# Nanobody design review: cytotoxic translational repressor

The target was the cytotoxic translational repressor of a toxin-antitoxin stability system from Eubacteriales.

Target sequence: MRFVTTEKFERSFNRLSNQHALAVEKAIRMLTENTKHPSLRVKRVKGTKDIWEASATRSLRITFRFLAPDLIQLRNVGTHEQVFRPPY

Starting nanobody (VHH), numbered sequentially along the chain: EVQLVESGGGLVQPGGSLTLSCAASGSTSGIRLMAWYRQAPGKKRELVAGIWTNGRALPMDSVKGRFTISRDNAKNSVYLQMNSLRAEDTAVYYCAAHNLFLASAPPDYWGQGTLVTVSS

Predicted structure:
């Protein structure tokens, strides 16, 4: 599984503390290895056709979508309140 | 292509200080993260500290509080200020550059390494 990022994802990532940034990096690696990994708690965002969420920590979420079967677009990262706003 | 040239290694007494420098040249606009790694004899190469293009530093726990990574974007250079050096800091230190923002991913470019020896 390959990935690309949006500008919004990179801006949000750059605001994270170092500890949170490392947790997000681990989650991204796990996503590219296996999107079904239980700790990621991957699920579709309610009210969307194609936006998914993964958990980096108990409080941090990554939003993404599939651009192809082997390619995901990382869209945003942050707390639930920060990321569950259109356009996700 | 990116070339990385390290300098500043040498012999230092325990408790002493050194500053390592790394100059990047070539096609550097794609670099998201620069880092210092080290490899002691018989050990795996390990990340010591990284720094993103926006200046946010990531010192690893083993060196946090003793080593400071910084950068000068105008010179395409990064620095590792090493203070309170210990014998276990003895290693070859490598500058590295990443095209991705992930510090956990393998670097895309490596320097040649510079030896730091901490010994009485």
């Amino acid at each position: 599984m390959r990935f690309v990022t949006t500008e919004k994802f990179e801006r949000s990532f750059n605001r994270l503390s170092n500890q949170h940034a490392l947790a997000v990096e681990k989650a991204i690696r796990m996503l590219t290895e296996n999107t079904k990994h239980p700790s990621l708690r991957v699920k579709r965002v309610k009210g969307t056709k194609d936006i998914w969420e993964a958990s980096a920590t108990r409080s941090l979420r990554i939003t993404f979508r599939f651009l192809a079967p082997d390619l995901i677009q990382l869209r945003n990262v942050g707390t639930h309140e920060q990321v569950f706003r259109p356009p996700y | 292509e990116v070339q990385l040239v390290e300098s500043g290694g040498g012999l230092v007494q325990p408790g002493g200080s050194l500053t390592l420098s790394c100059a990047a040249s070539g096609s550097t606009s794609g670099i998201r993260l620069m880092a210092w790694y080290r490899q002691a004899p018989g050990k795996k190469r390990e990340l010591v500290a990284g720094i993103w293009t926006n200046g946010r530093a990531l010192p690893m726990d083993s060196v946090k509080g003793r080593f400071t990574i910084s950068r000068d974007n105008a010179k395409n250079s990064v620095y590792l200020q090493m203070n309170s050096l210990r014998a276990e800091d003895t290693a070859v230190y490598y500058c590295a550059a990443h095209n991705l923002f992930l510090a956990s991913a393998p670097p895309d470019y490596w320097g040649q390494g510079t030896l730091v020896t901490v010994s009485s």

Nothing was tested in an assay, so all structures and effects on binding are a model's predictions.

## Round 1: L58H

Predicted affinity decreased with L58H, in the binder's CDR2. The model could not place either version reliably on the target, so no contact explained the cost of exchanging leucine for a more polar ring. The starting design remained the reference for comparison.

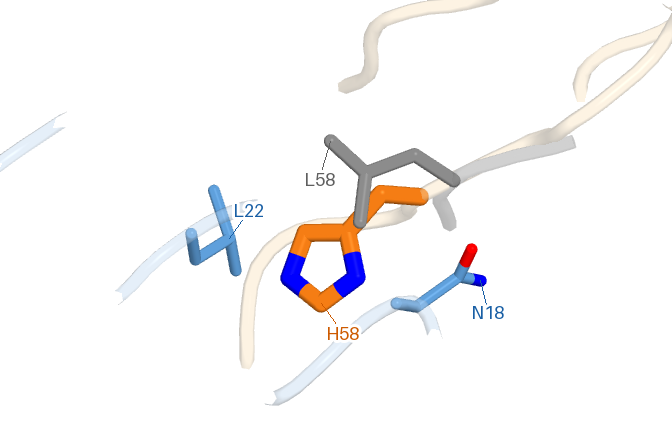
L58H is shown with target N18 and L22, with the old side chain gray, the new one orange and target residues blue. The close-ups each come from a single predicted structure, whose polar contacts are dashed; a bond that most other predictions lack is treated as absent in the text.

## Round 2: L58N

L58N put a small amide at the same position and made the nanobody less likely to bind, by the model. Its placement was again uncertain. Both polar replacements had fared worse than leucine, hinting at a preference for a hydrophobic side chain.

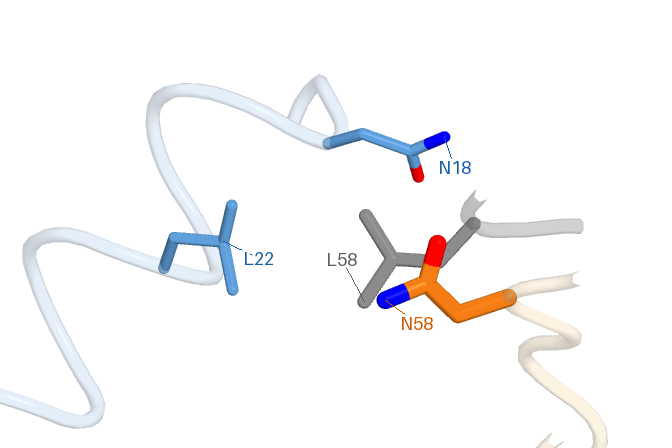
L58N is shown with target N18 and L22.

## Round 3: L58Y and H98S

Pairing L58Y with H98S in CDR3 decreased predicted affinity. There were no dependable contacts to compare, and the effect of the larger aromatic at binder position 58 could not be separated from that of the smaller side chain at 98. Neither was kept.

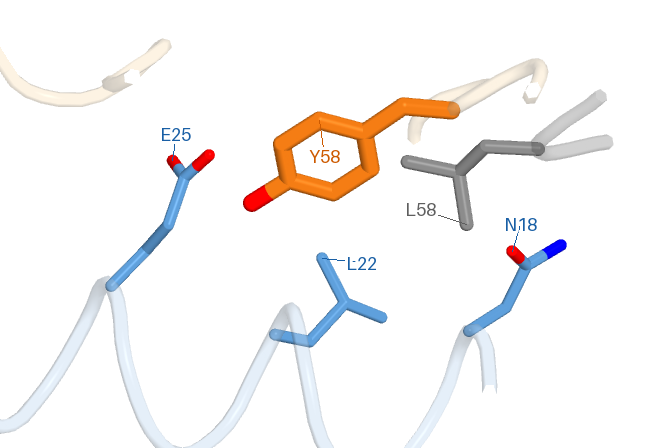
L58Y appears with target N18, L22 and E25.

## Round 4: L102E

With L102E in CDR3, the model rated binding less likely. The substitution exchanged a hydrophobic side chain for a negative charge, but neither complex was defined well enough to show why that mattered. The reference stayed as it was.

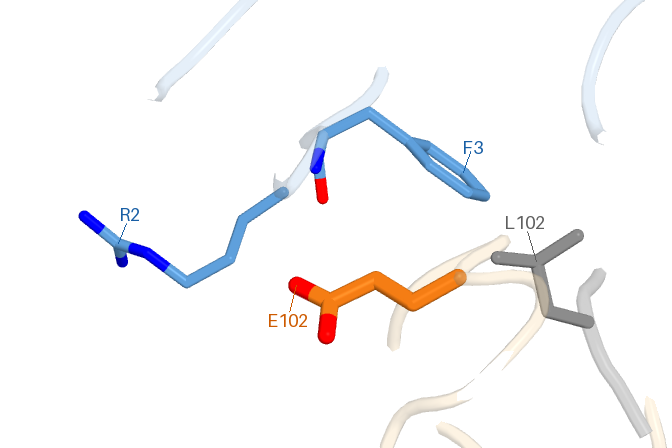
L102E is drawn with target R2 and F3, with the old binder superimposed on the new pose.

## Round 5: F101V

Predicted affinity increased greatly with F101V in CDR3. The nanobody now adopted a credible pose, in which V101 lay against the target's helical residues F9, E10 and F13. Valine kept the position hydrophobic with much less bulk, which probably let the loop settle against the helix. This variant became the reference.

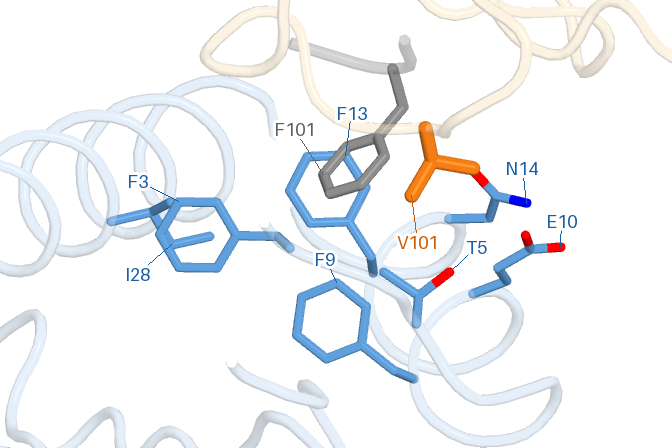
F101V is shown among target F3, T5, F9, E10, F13, N14 and I28.

## Round 6: A57T and L58W

The modelled interface improved when A57T and L58W were made together in CDR2. The backbone of binder A57 had hydrogen-bonded to target N18, whereas T57 only grazed that residue. Binder L58 had rested on target N18 and L22, and W58 covered A21 and L22 instead. Binder S104 also gained contact with target R29.

The broad indole plausibly suited this nonpolar stretch of helix, although neither substitution was tested alone. Both were carried forward.

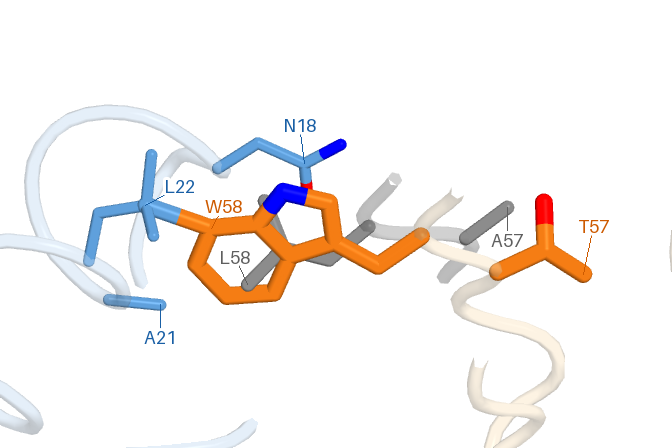
L58W and A57T appear with target N18, A21 and L22.

## Round 7: L100N and S104A

The CDR3 pair L100N and S104A increased predicted affinity. Binder L100 had packed against target F3 and V4, while N100 only brushed F3 and T5. Binder S104 had touched target E25 and R29 and hydrogen-bonded to E25 through both side chain and backbone. A104 kept the backbone bond and met target F3, as binder L102 and A105 now did too.

The loop seemed to have regrouped around target F3, perhaps outweighing the lost hydroxyl bond. The pair entered the reference with their separate contributions unresolved.

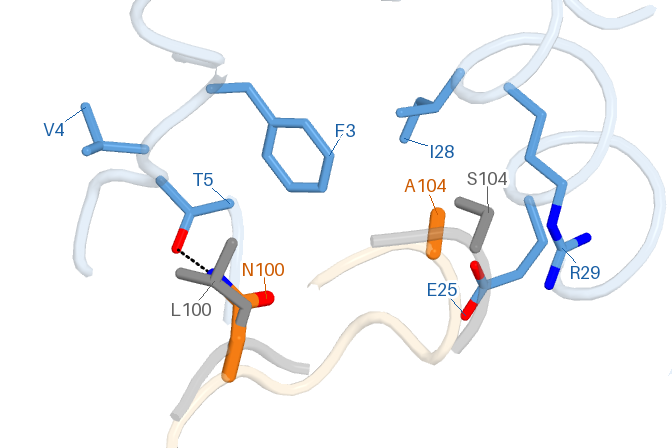
S104A and L100N are drawn with target F3, V4, T5, E25, I28 and R29.

## Round 8: L33I and V101F

Combining L33I in CDR1 with V101F made the modelled interface deteriorate sharply. Neither residue at binder position 33 touched the target consistently. F101 added target T5 and F9 to valine's contacts with E10 and F13, and binder A104 reached target I28. However, binder R32 stopped packing against target E10, and binder N54 lost its hydrogen bond to the backbone of target N14. The ring may have displaced the neighbouring loops, though this round alone could not exclude an effect of L33I. Both were dropped.

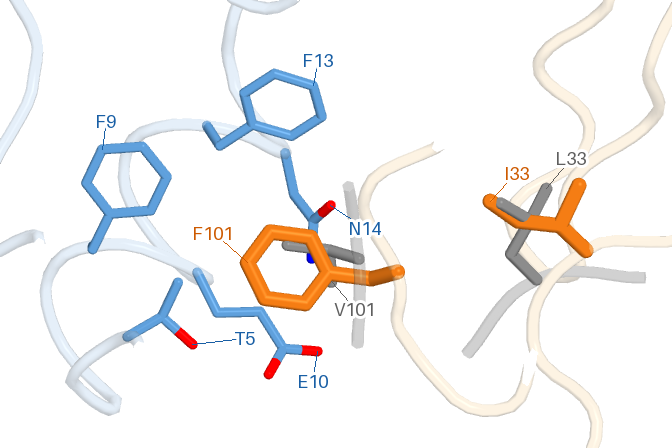
V101F and L33I are shown with target T5, F9, E10, F13 and N14.

## Round 9: R32Y and A105S

A variant carrying R32Y in CDR1 and A105S in CDR3 was far less likely to bind, by the model. Binder R32 had lain against target E10 and formed a salt bridge with it, while the uncharged Y32 made no lasting contact. Binder S105 still touched target F3, as alanine had. Losing the charge pair was the likelier cause, but a polar hydroxyl beside that aromatic ring could also have contributed. The reference was retained.

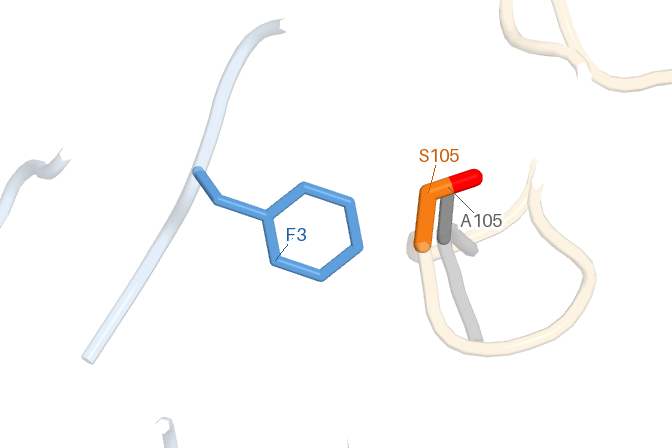
A105S appears with target F3.

## Round 10: R56I

R56I in CDR2 caused a large decrease in predicted affinity. The arginine had hydrogen-bonded to target N18 and the backbone of L16, while lying along N18 and A21. With isoleucine, the model no longer found a reliable pose. A short hydrocarbon side chain cannot donate those bonds, which suggested that R56 had helped to fix the binder's orientation. Arginine stayed.

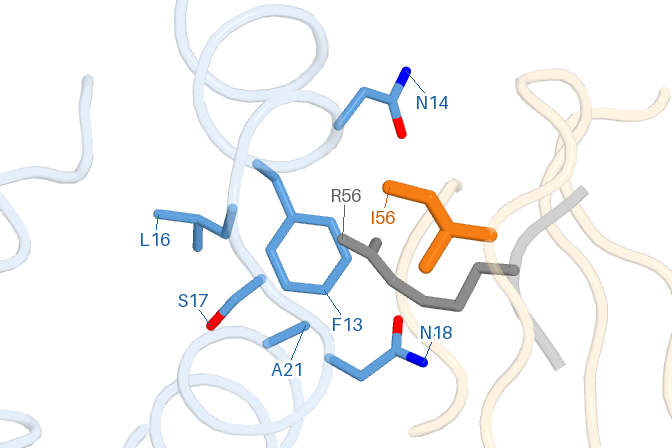
R56I is drawn with target F13, N14, L16, S17, N18 and A21.

## Round 11: V101F

With V101F on its own, the modelled interface deteriorated severely. The ring again reached target T5 and F9 as well as E10 and F13. Binder R32 again lost its packing against target E10, and binder N54 its bond to the target N14 backbone. The losses of round 8 therefore did not require L33I. Extra contact at one position apparently came at the expense of CDR1 and CDR2, and valine was kept.

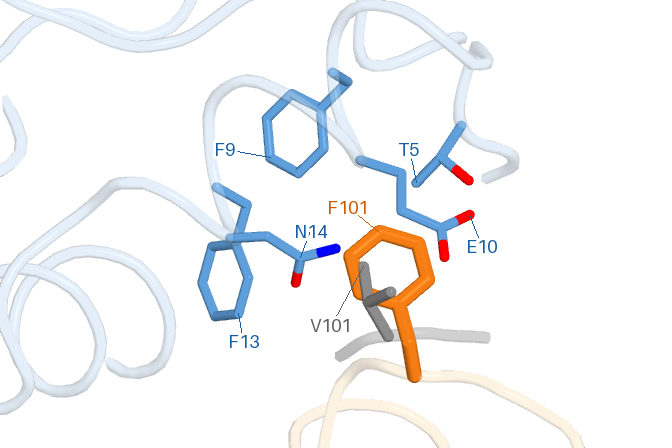
V101F is shown with target T5, F9, E10, F13 and N14.

## Round 12: L102N

By the model, L102N left the nanobody much less likely to bind. The leucine had nestled among target F3, F9, F13, E25 and I28, a largely hydrophobic site where a strand meets helices. The asparagine variant could not be placed with confidence and was set aside. Since the two side chains are broadly similar in size, the probable cost was burying a polar amide among nonpolar groups.

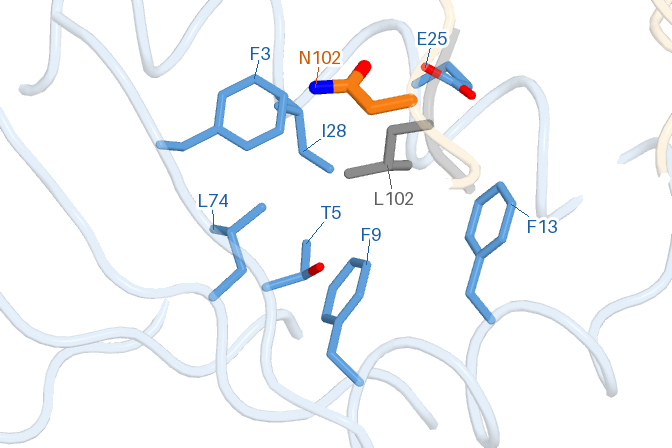
L102N, superimposed on the earlier design's pose, appears with target F3, T5, F9, F13, E25, I28 and L74.

## Round 13: N100T

N100T decreased predicted affinity. Where binder N100 had only skimmed target F3 and T5, T100 hydrogen-bonded to target E10, as did the backbone of binder V101. Meanwhile, binder R32 ceased to pack against E10. The new bonds may have drawn the glutamate away from a better arrangement with the arginine, and the reference kept N100.

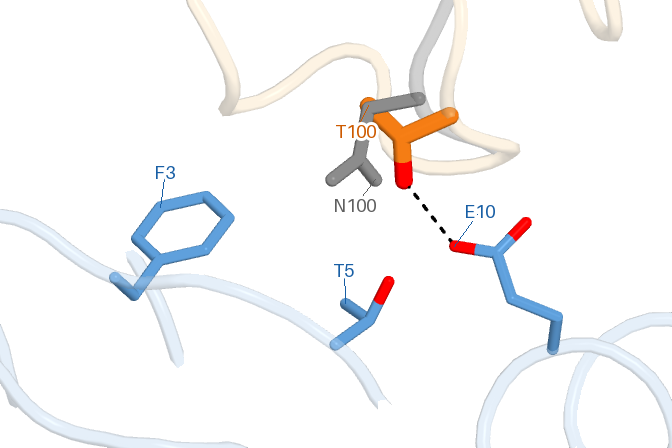
N100T is drawn with target F3, T5 and E10.

## Round 14: V101T

Predicted affinity decreased steeply with V101T. Threonine has nearly the shape of valine, with a hydroxyl in place of a methyl. It stayed against target E10 and hydrogen-bonded to it, but no longer touched target F13. Binder R32 lost both its packing and its salt bridge with E10. The added hydrogen bond appeared to be poor compensation for a hydrophobic contact and a charge pair, and it was not carried forward.

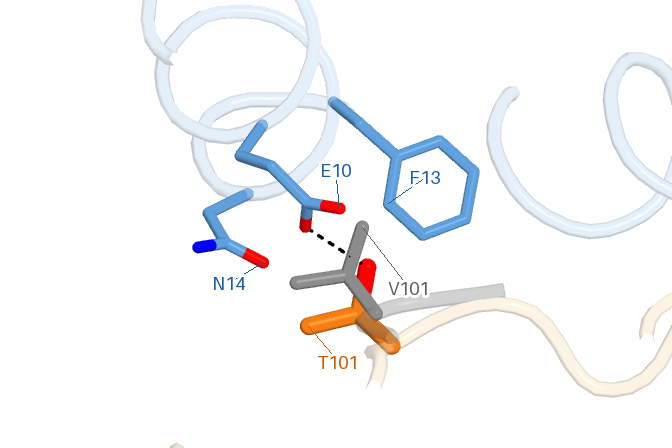
V101T appears with target E10, F13 and N14.

## Round 15: A103Y and A105H

When A103Y and A105H were introduced into CDR3, the modelled interface deteriorated. Binder Y103 preserved alanine's backbone hydrogen bond to target E25 and added packing there, while binder H105 maintained the contact with target F3. Binder R32 once more lost its packing against target E10. The larger rings may have shifted the binder, but neither could be blamed individually. Both alanines remained.

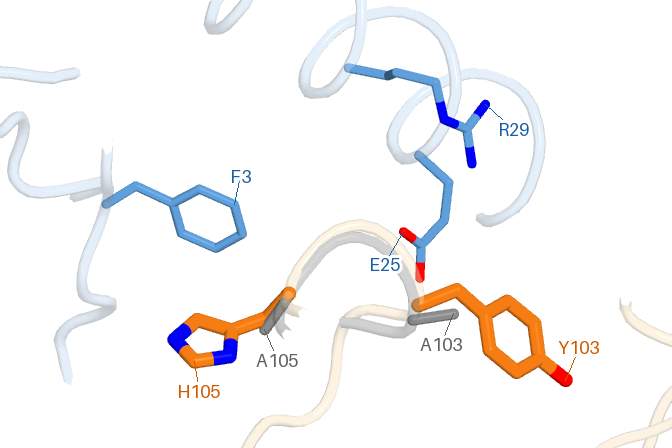
A103Y and A105H are shown with target F3, E25 and R29.

## Round 16: W58Y

W58Y made binding less likely in the model. In the reference, binder W58 now lay against target L22 and E25, whereas Y58 met N18 and L22. The smaller, more polar ring probably covered this helix less effectively, and tryptophan was retained.

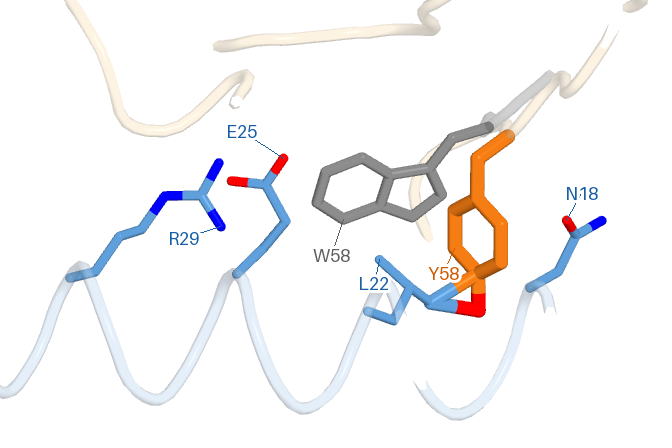
W58Y is drawn with target N18, L22, E25 and R29.

## Round 17: T57Y and L102I

Together, T57Y and L102I decreased predicted affinity. Binder Y57 made only glancing contact with target N18, just as threonine had. Binder I102 touched the same target residues as leucine: F3, F9, F13, E25 and I28. The contacts thus did not explain the result, although isoleucine's different branching might have fitted less well. Neither substitution was adopted.

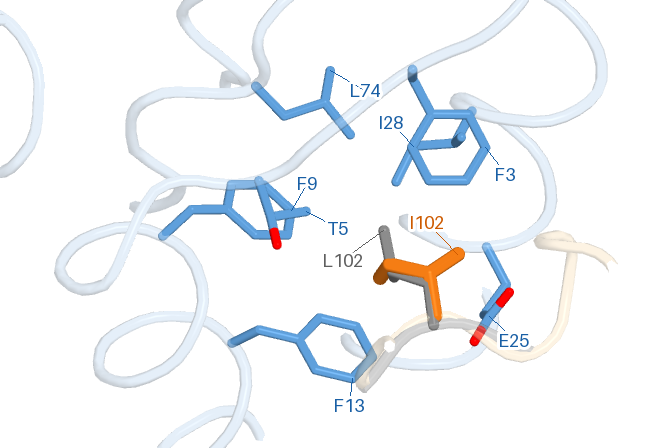
L102I appears among target F3, T5, F9, F13, E25, I28 and L74.

## Round 18: R56K and L102D

R56K with L102D made the nanobody far less likely to bind, by the model. No trustworthy pose remained to compare with arginine's bonds to target L16 and N18 or leucine's hydrophobic packing. Lysine retained the positive charge but lacked arginine's flat array of hydrogen-bond donors, and aspartate brought a charge to a mostly nonpolar site. Either could have been responsible, and the reference was unchanged.

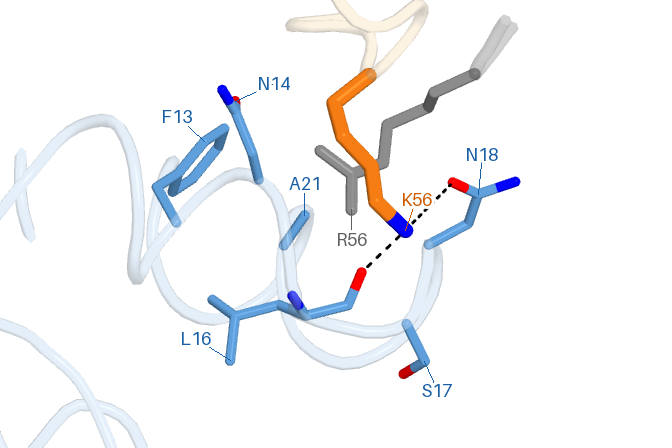
R56K is shown with target F13, N14, L16, S17, N18 and A21.

## The final design

The highest-ranked variant was the reference from round 7: EVQLVESGGGLVQPGGSLTLSCAASGSTSGIRLMAWYRQAPGKKRELVAGIWTNGRTWPMDSVKGRFTISRDNAKNSVYLQMNSLRAEDTAVYYCAAHNNVLAAAPPDYWGQGTLVTVSS

It carried A57T, L58W, L100N, F101V and S104A. Its predicted affinity was far above that of the starting design, although confidence in the modelled interface was only moderate.

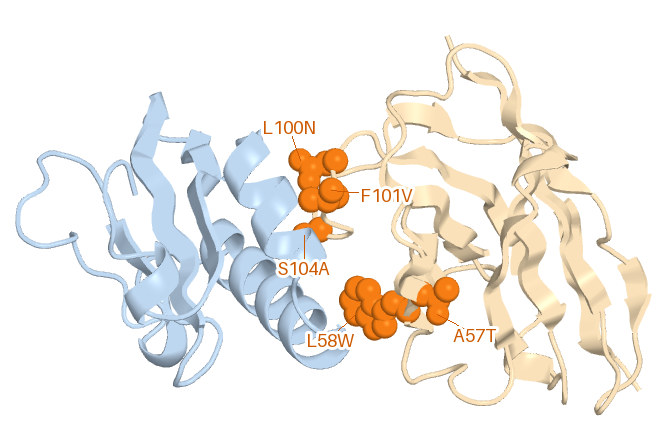
The whole final complex is shown with the target pale blue, the binder pale orange and side chains that differ from the start as orange spheres.

## What this target wants from a binder

The predictions favored a compact hydrophobic CDR3, with leucine at binder position 102 among target F3, F9, F13 and I28, and valine at 101 against target E10 and F13. Alanines sufficed at binder positions 103 to 105, which between them offered backbone hydrogen bonds to target E25 and packing against target F3.

Around this core, the model preferred arginine at binder position 32 to pair with target E10, arginine at 56 to bond with target L16 and N18, and tryptophan at 58 to cover target L22 and E25. Binder N54 supplied a bond to the target N14 backbone but was never varied.

The predictions argued against polar or charged residues at binder position 102, an aromatic ring or a hydroxyl at 101, and enlarging 103 and 105 together. Added contacts did not pay off in variants that also loosened the hold of binder R32 on target E10.